# Questions at a Protein Surface: Designing a Binder for a Major Head Protein

How does a small protein hold a surface that is greasy in one place, charged in the next, and edged with exposed strand backbone? Nonpolar patches want nonpolar partners of the right size, charged groups want opposite charges, and exposed backbone wants hydrogen bonds. One small binder must meet all three demands at once.

The target is the major head protein from Lactobacillales, possibly one domain of it. Proteins of this kind build the shell of a phage head. The binder is a minibinder of 85 residues. Every structure and every verdict here is computed, not measured: a prediction model scores the modelled interface, and the effect on binding is read from that.

Target sequence: MMTDRSKQMLRVYDKAGAKLAEGAQGTKDVQIPESNLKPDTTYNDGDFQVTYVEGTNESDKANVPGFKTAPATIAVAGVTMSQKTASMTVGATKQVTGNVNPENATDKLVTYVSSDEAVAKVAADGTITAVAPGTADITATTHDGGFSDKTTVTVTA

Starting binder sequence: MKIEKKEYEKGKGQYIFKNKDDSEVRVNYNKDNKEAYIENILDGGPKVRIVFAKNSIDEEEIIEALEETFELLEENGYKLEKIKR

Folding the sequences together gives this model.
Amino acid sequence: MMTDRSKQMLRVYDKAGAKLAEGAQGTKDVQIPESNLKPDTTYNDGDFQVTYVEGTNESDKANVPGFKTAPATIAVAGVTMSQKTASMTVGATKQVTGNVNPENATDKLVTYVSSDEAVAKVAADGTITAVAPGTADITATTHDGGFSDKTTVTVTA
Amino acid sequence: MKIEKKEYEKGKGQYIFKNKDDSEVRVNYNKDNKEAYIENILDGGPKVRIVFAKNSIDEEEIIEALEETFELLEENGYKLEKIKR
Repeated sequence: MMTDRSKQMLRVYDKAGAKLAEGAQGTKDVQIPESNLKPDTTYNDGDFQVTYVEGTNESDKANVPGFKTAPATIAVAGVTMSQKTASMTVGATKQVTGNVNPENATDKLVTYVSSDEAVAKVAADGTITAVAPGTADITATTHDGGFSDKTTVTVTA
Repeated sequence: MKIEKKEYEKGKGQYIFKNKDDSEVRVNYNKDNKEAYIENILDGGPKVRIVFAKNSIDEEEIIEALEETFELLEENGYKLEKIKR
């Protein structure tokens, strides 16, 4: 026989007894709000506490086990290509770099894609190889946030 | 306790800790989305979810936070029982 959960929920408190959050009625889940957690911080047993709530009845508080939060992340806000244009002859190579902003962003991974590989190819490290006369855009895209910027390559014979 | 690096490299894992009174804590790690969280299992199976690492963070820093959390659990009498994939 399943327990009637229509009146059940969880509450989370901080050490001072302030209510931080409640789970949805009819669930057995609650989350400590991320705004109540500091990065790179050790929390000990009982720094947060939870109660079981059924209707107007509330249990004694139970300790949440201690844990350590990860360091803060710094989000990507943009990317800037090392140059806006490149003039290249067939067979030449040149490296471009998508510079992530801010420079201290946590995830600085960038990927490069050519708009026309028959004209210019680009390697994972940003090295452009000129293949045939024409124009192509080399676009850098950040893994975090999907920001992009491009270099326009003109290839001549 | 030290978990071998290859266990973290396997991707998703649920690290299940038990105390002598059969209380249970589950620490979850998802390498693909760089997220780690705890599920504190109360009497009757309720969960308190604590997201303590997510988003675009260096995987090594998430693992360091996981290992420090494991040490805190062991200090409080919990022992790793198994890793569920």

In the starting model, the binder's strand 4 (residues 46 to 52) pairs by backbone hydrogen bonds with the target's Lys28, Val30, Ile32 and Ala70. Strand 3 and helix 2 add side chains around the target's Phe67, Pro65 and Lys68. Mutations are always in the binder. Each round starts from the parent sequence, the best design so far, and a variant replaces it only if it is predicted to be better.

## S56M with A65D

**Problem:** Ser56 lies in a loop and Ala65 on helix 2. Would a variant with methionine at 56 and aspartate at 65 outcompete the parent sequence?

**Solution:** No, plausibly it would lose, and by a wide margin. In the parent, Ser56 only grazes the target's Thr73, while Ala65 rests against the target's Lys68 and Ala70. The variant's modelled pose is too uncertain to read new contacts. One plausible reason is size: aspartate is bulkier than the alanine it replaces. The parent stays.

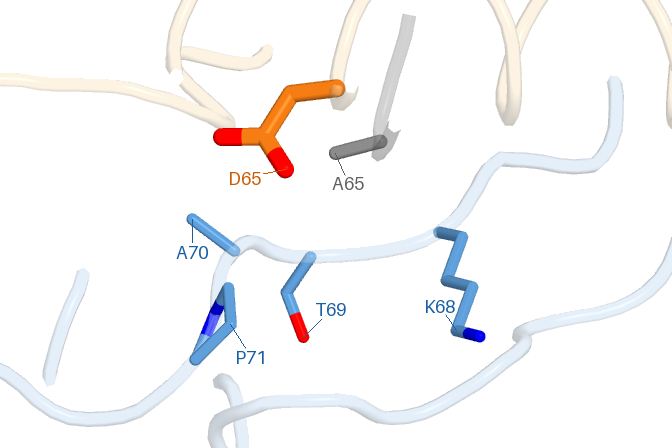
Close-up of A65D, with the old side chain in gray, the new one in orange, and the target's Lys68, Thr69, Ala70 and Pro71 in blue. Dashes in these pictures mark polar contacts in a single prediction; some don't hold up in repeat predictions, and the text doesn't count them.

## P46D with L73K

**Problem:** Pro46 opens strand 4, and Leu73 sits on helix 2. Aspartate goes in at 46 and lysine at 73. What is the consequence for binding?

**Solution:** Decline, and a large one by prediction. The parent's Pro46 packs against the target's Leu10 and Lys28, and Leu73 has only slight contact with the target's Pro65. No trustworthy placement emerges for the variant. Perhaps a charged aspartate is a poor neighbour for the nonpolar Leu10, but the two mutations are not separated. The parent is unchanged.

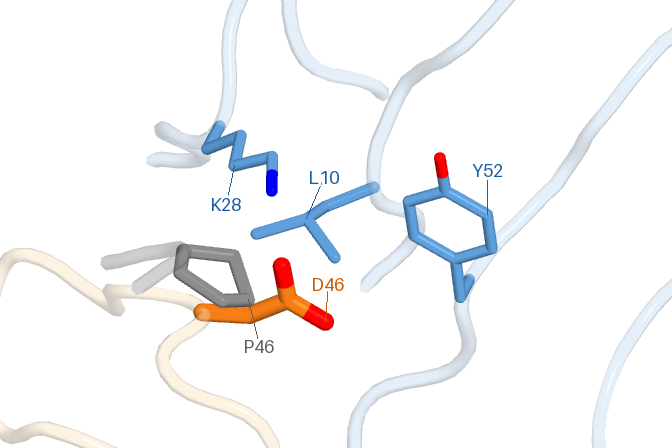
Close-up of P46D beside the target's Leu10, Lys28 and Tyr52.

## I38A with D58E

**Problem:** Ile38 is on strand 3 and Asp58 in a loop. Can we order alanine at 38 and glutamate at 58 without worrying about losing binding?

**Solution:** No, binding likely drops. Ile38 packs on the target's Phe67, and Ala38 keeps no steady contact with the target. Residue 58 has none before or after. The likely reason is lost bulk: alanine is too small to replace isoleucine against a large aromatic ring. We return to the same parent.

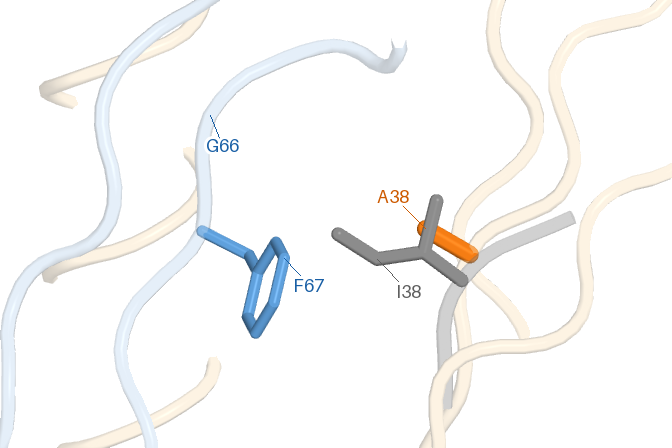
Close-up of I38A beside the target's Gly66 and Phe67.

## K47M with V51S

**Problem:** Lys47 and Val51 both belong to strand 4. Could methionine at 47 and serine at 51 give the binder a tighter hold on the target?

**Solution:** No, a looser hold is expected. Lys47 pairs through its backbone with the target's Lys28 and Val30; Met47 keeps only the Lys28 link. Residue 51 makes the same faint contacts with the target's Gln31, Glu34 and Leu37 either way. Elsewhere, Pro46 loses its contact with the target's Leu10, and Ile57 moves from Thr73 to Thr106. The weaker strand pairing may account for the drop, though the contacts don't say which mutation causes it. The parent is kept.

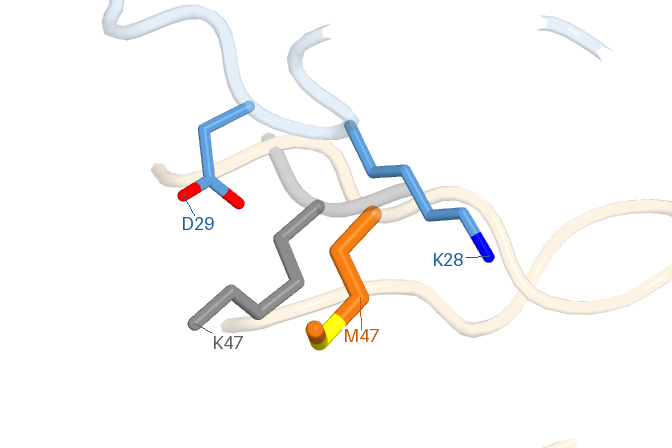
Close-up of K47M beside the target's Lys28 and Asp29.

## L72D with L73K

**Problem:** Leu72 and Leu73 are neighbours on helix 2. Would a variant with aspartate at 72 and lysine at 73 outcompete the parent sequence?

**Solution:** No, plausibly it would lose heavily. Leu72 packs against the target's Thr42 and Phe67, whereas Leu73 only skims Pro65. The variant's interface is not modelled with confidence, so its contacts stay unknown. A reasonable inference is that a charged group at 72 sits badly against the nonpolar ring of Phe67. The parent carries on.

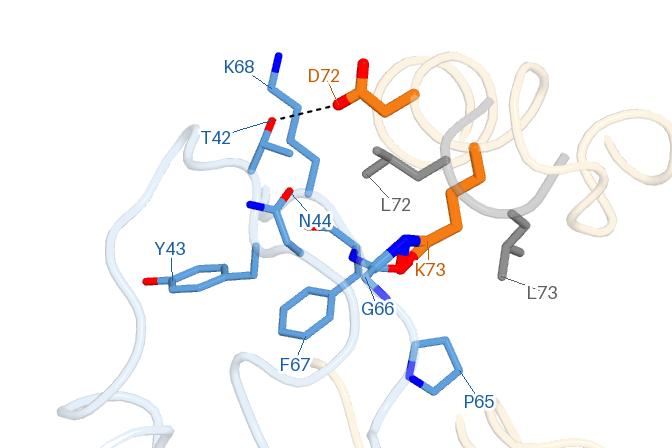
Close-up of L72D and L73K, with target residues including Thr42, Pro65, Phe67 and Lys68.

## L42V with A53F

**Problem:** Leu42 is on strand 3, and Ala53 is at the end of strand 4. Valine replaces the first and phenylalanine the second. How does binding respond?

**Solution:** Decline, according to the prediction. Leu42 packs on the target's Val50, and Ala53 has a marginal contact with Ala70. The model gives no dependable view of the new side chains. Phenylalanine is far larger than alanine, so crowding at 53 is one possible cause, but the contacts cannot confirm it. The parent does not change.

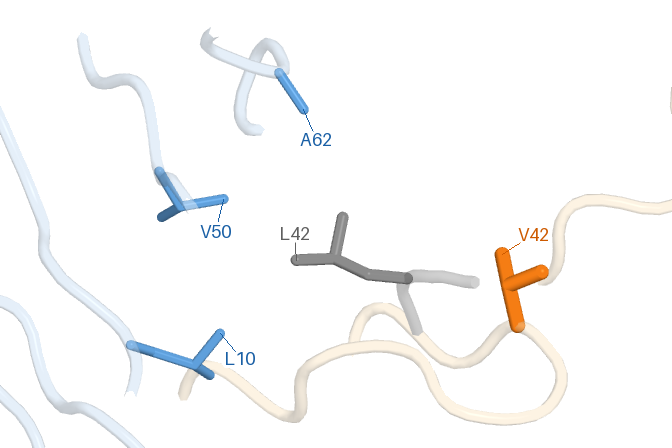
Close-up of L42V, laid onto the earlier design's pose, beside the target's Leu10, Val50 and Ala62.

## G44D, K54R and A65D

**Problem:** Gly44 and Lys54 lie in loops, and Ala65 is on helix 2. Is it safe to order aspartate at 44, arginine at 54 and aspartate at 65?

**Solution:** No, binding likely drops, and steeply. Gly44 has no steady contact with the target. Lys54 forms a salt bridge with the target's Glu34, and Ala65 packs on Lys68 and Ala70. The variant again lacks a reliable pose. Arginine keeps the positive charge at 54, so the bulkier residue at 65 is a natural suspect, though not an isolated one. The parent remains.

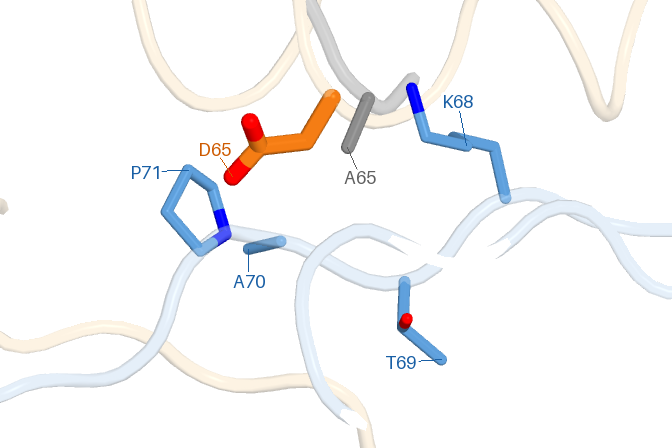
Close-up of A65D, laid onto the earlier design's pose, beside the target's Lys68, Thr69, Ala70 and Pro71.

## T69L with N76E

**Problem:** Thr69 and Asn76 both sit on helix 2. Could leucine at 69 and glutamate at 76 tighten the binder's grip?

**Solution:** No, a much looser hold is predicted. Thr69 packs on the target's Phe67, and its side chain hydrogen-bonds to the backbone of Lys68. Asn76 hydrogen-bonds to the target's Asp45. What replaces these contacts is unclear, because the modelled pose is not trustworthy. Glutamate facing Asp45 would set like charges together, which may contribute. The parent holds its place.

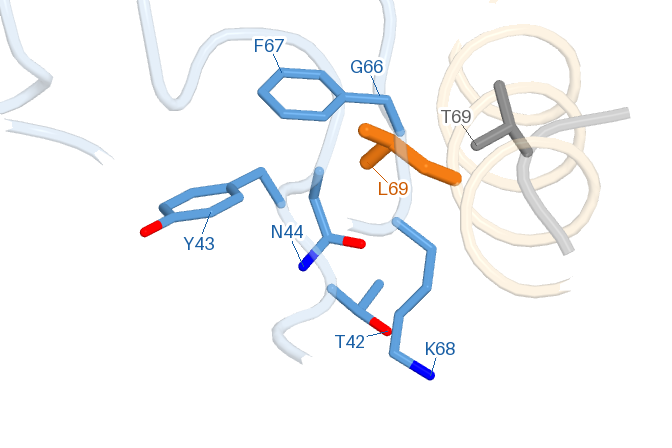
Close-up of T69L, laid onto the earlier design's pose, with target residues including Thr42, Phe67 and Lys68.

## I38P, L42I and A53M

**Problem:** Positions 38 and 42 are on strand 3, and 53 ends strand 4. Would a variant with proline, isoleucine and methionine at these sites outcompete the parent sequence?

**Solution:** No, plausibly it would lose by a wide margin. The parent packs Ile38 on the target's Phe67 and Leu42 on Val50, with Ala53 just brushing Ala70. None of the replacements can be placed with confidence. Proline, like alanine, is smaller than isoleucine, so lost bulk against Phe67 may matter here too. With three mutations together, blame cannot be assigned. The parent stands.

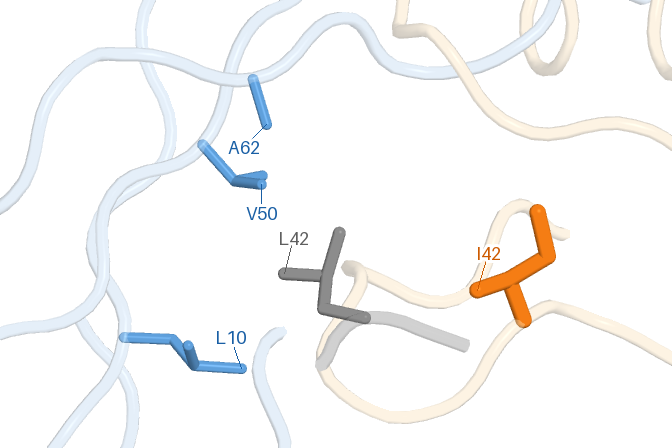
Close-up of L42I, laid onto the earlier design's pose, beside the target's Leu10, Val50 and Ala62.

## A65L with L73A

**Problem:** Both positions are on helix 2. Residue 65 grows from alanine to leucine, and 73 shrinks from leucine to alanine. What is the effect?

**Solution:** Decline, and the predicted fall is large. Ala65 sits against the target's Lys68 and Ala70, and Leu73 has a slight contact with Pro65. The variant's own contacts cannot be read. Leucine is uncharged but bulkier than alanine, as aspartate is, which fits the idea that space at 65 is limited. The parent is retained.

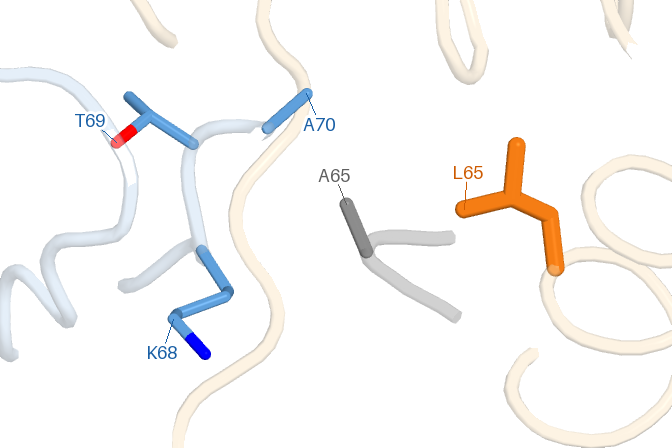
Close-up of A65L, laid onto the earlier design's pose, beside the target's Lys68, Thr69 and Ala70.

## I57R with N76K

**Problem:** Ile57 lies in a loop and Asn76 on helix 2. Can we order arginine at 57 and lysine at 76 without worrying about losing binding?

**Solution:** Yes, binding should improve. Arg57 merely touches the target's Thr73, where Ile57 packed on it. Lys76 still packs on the target's Asp45 but gives up asparagine's hydrogen bond. Elsewhere, the backbones of Asp43 and Lys47 gain hydrogen bonds to the target's Tyr52 and Asp29, and Arg49 gains one to Gln31. Lys54 loses its packing on Glu34. Positive lysine beside negative Asp45 is a favourable pairing, which may help, but the mutations are not tested apart. This variant becomes the parent sequence.

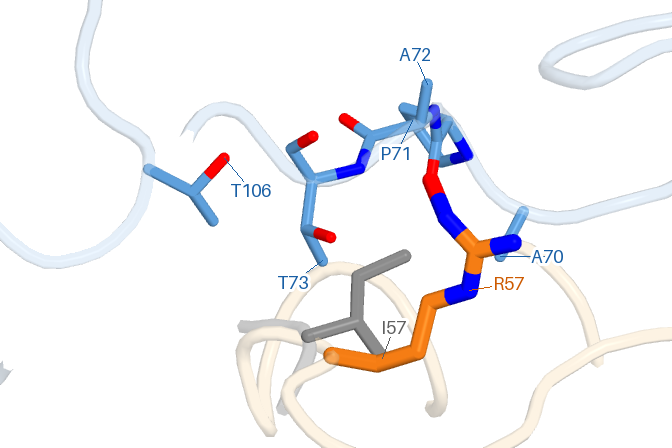
Close-up of I57R, with target residues including Ala70, Pro71, Thr73 and Thr106.

## P46M, N55S and E61D

**Problem:** Residue 46 opens strand 4, 55 is in a loop, and 61 is on helix 2. Could methionine, serine and aspartate at these sites give the binder a tighter hold?

**Solution:** Yes, a tighter hold is predicted. Pro46 packs on the target's Leu10, Lys28 and Tyr52; Met46 keeps Leu10 and Tyr52 and exchanges Lys28 for Val50. Residue 55 still only grazes Thr73, and 61 still packs on Pro71. Gly44 gains a backbone hydrogen bond to Lys28, while Leu42 loses its packing on Leu10, Val50 and Tyr52. Methionine's nonpolar side chain plausibly suits Leu10 and Val50. All three mutations carry forward in the new parent.

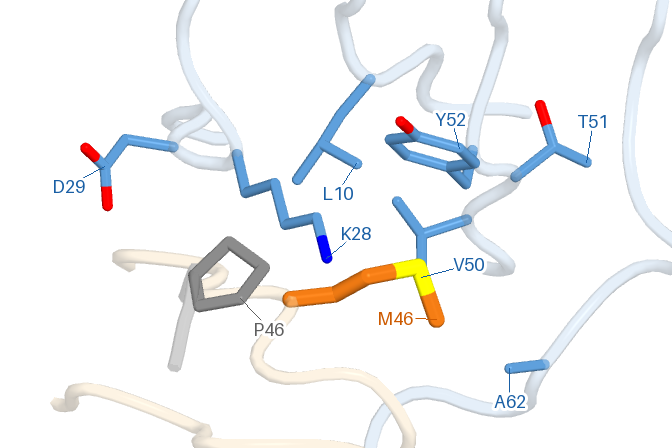
Close-up of P46M, with target residues including Leu10, Lys28, Val50 and Tyr52.

## V48M, S55Y and L72E

**Problem:** Val48 is in the middle of strand 4, Ser55 in a loop, and Leu72 on helix 2. Would a variant with methionine, tyrosine and glutamate there outcompete the parent sequence?

**Solution:** No, plausibly it would lose badly. Val48 nestles among the target's Val30, Ile32, Val50 and Val64. Leu72 packs on Thr42, Gly66 and Phe67, and Ser55 has slight contact with Thr73. The variant's pose is too doubtful to compare. As with aspartate, a charged glutamate at 72 probably suits Phe67 poorly, though the other changes may share the blame. The parent is unaltered.

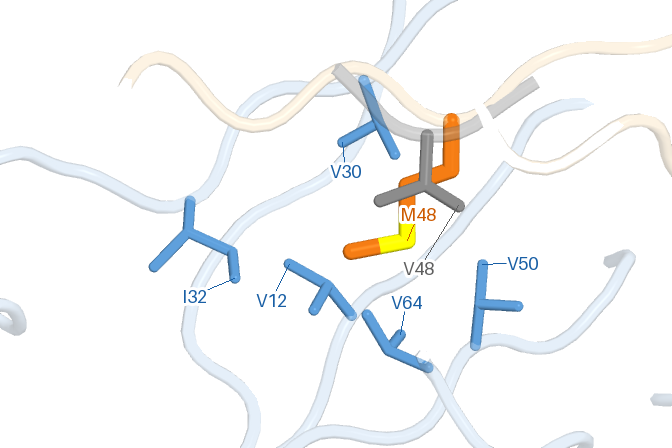
Close-up of V48M beside the target's Val12, Val30, Ile32, Val50 and Val64.

## V48G, R57L and T69E

**Problem:** Strand 4 loses the side chain at 48, the loop takes leucine at 57, and helix 2 takes glutamate at 69. What happens to binding?

**Solution:** Decline, with a large predicted loss. Val48 fills a nonpolar cluster of the target's Val30, Ile32, Val50 and Val64. Arg57 now has a salt bridge with the target's Asp144, and Thr69 contacts Phe67 and the backbone of Lys68. No firm contacts can be assigned to the variant. Glycine has no side chain to fill the cluster, a likely but unisolated cause. The parent survives.

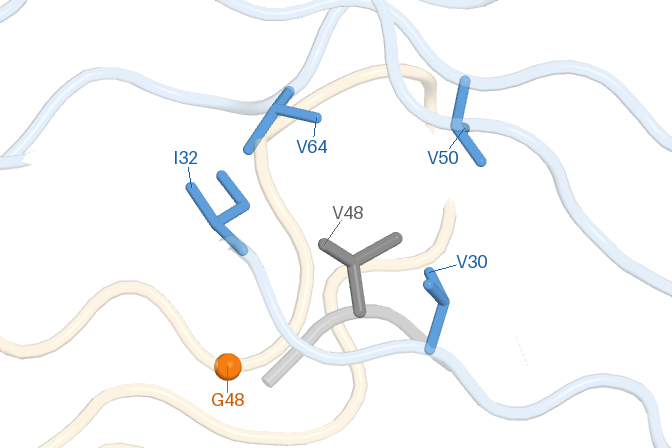
Close-up of V48G, laid onto the earlier design's pose, beside the target's Val30, Ile32, Val50 and Val64.

## R49H with F52V

**Problem:** Arg49 and Phe52 are both on strand 4. Is it safe to order histidine at 49 and valine at 52?

**Solution:** Yes, binding should improve. His49 gains a hydrogen bond to the target's Asp29 and loses the one to Gln31, though it still packs there. Its backbone pairing with Val30 and Ile32 persists. Val52 gives up Phe52's packing on Lys68 and Thr69 but keeps the backbone pairing with Ala70. The new polar contact with Asp29 may help; the contacts alone do not settle which mutation matters. Both enter the parent sequence.

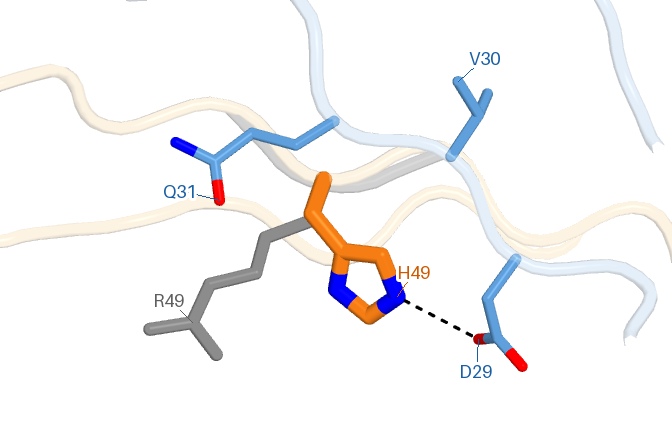
Close-up of R49H beside the target's Asp29, Val30 and Gln31.

## N40R, V48Y and V52S

**Problem:** Asn40 is on strand 3, and 48 and 52 are on strand 4. Could arginine, tyrosine and serine tighten the hold?

**Solution:** No, a much looser hold is predicted. Arg40 still packs on the target's Pro65 and adds a hydrogen bond to the backbone of Asn63. Ser52 gains a hydrogen bond to Glu34 but loses the pairing with Ala70. Tyr48 has only faint contacts where Val48 packed well. The whole pose shifts, and His49's pairing with Ile32 and Lys54's salt bridge with Glu34 disappear. Tyrosine is probably too large for the valine's place. The parent stays as it was.

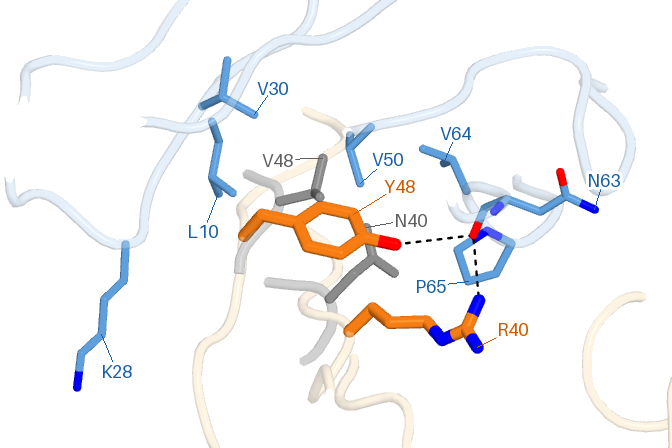
Close-up of V48Y and N40R, with target residues including Leu10, Val30, Val50, Asn63 and Pro65.

## The Best Design

The overall best is the parent sequence carrying I57R, N76K, P46M, N55S, E61D, R49H and F52V. It is predicted to be far better than the starting design, with a confidently modelled interface.

Final binder sequence: MKIEKKEYEKGKGQYIFKNKDDSEVRVNYNKDNKEAYIENILDGGMKVHIVVAKSSRDEEDIIEALEETFELLEEKGYKLEKIKR

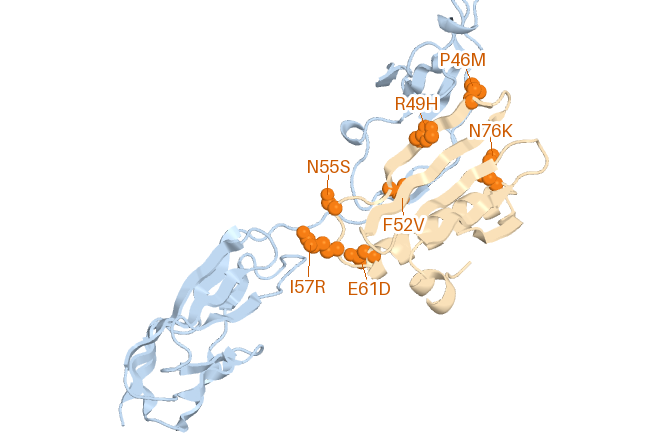
The whole final complex, with the target in pale blue, the binder in pale orange, and side chains that differ from the start as orange spheres.

## What This Target Wants from a Binder

The predictions favor a well-paired strand 4, whose backbone meets the target's Lys28, Val30, Ile32 and Ala70. At its centre, position 48 wants valine: methionine, glycine and tyrosine all appear in heavily losing variants, though never alone. Position 46 favors a nonpolar side chain near Leu10, with methionine in a winning combination and aspartate in a losing one. Histidine at 49 is favored too, within a pair.

Around Phe67, the predictions favor isoleucine at 38 and leucine at 72. Smaller residues at 38 and acids at 72 are best avoided. Threonine at 69 offers both packing and a hydrogen bond, and neither leucine nor glutamate replaces it in the combinations tried. Position 65 seems to want small alanine, since both aspartate and leucine accompany large losses.

Charge should match at the edges: lysine at 76 faces Asp45, and lysine at 54 faces Glu34. Arginine at 57 has acidic partners within reach, though its own share of the gain is unproven. Leucine at 42 and 73 is the cautious choice, because every replacement there comes in a losing combination whose cause remains open.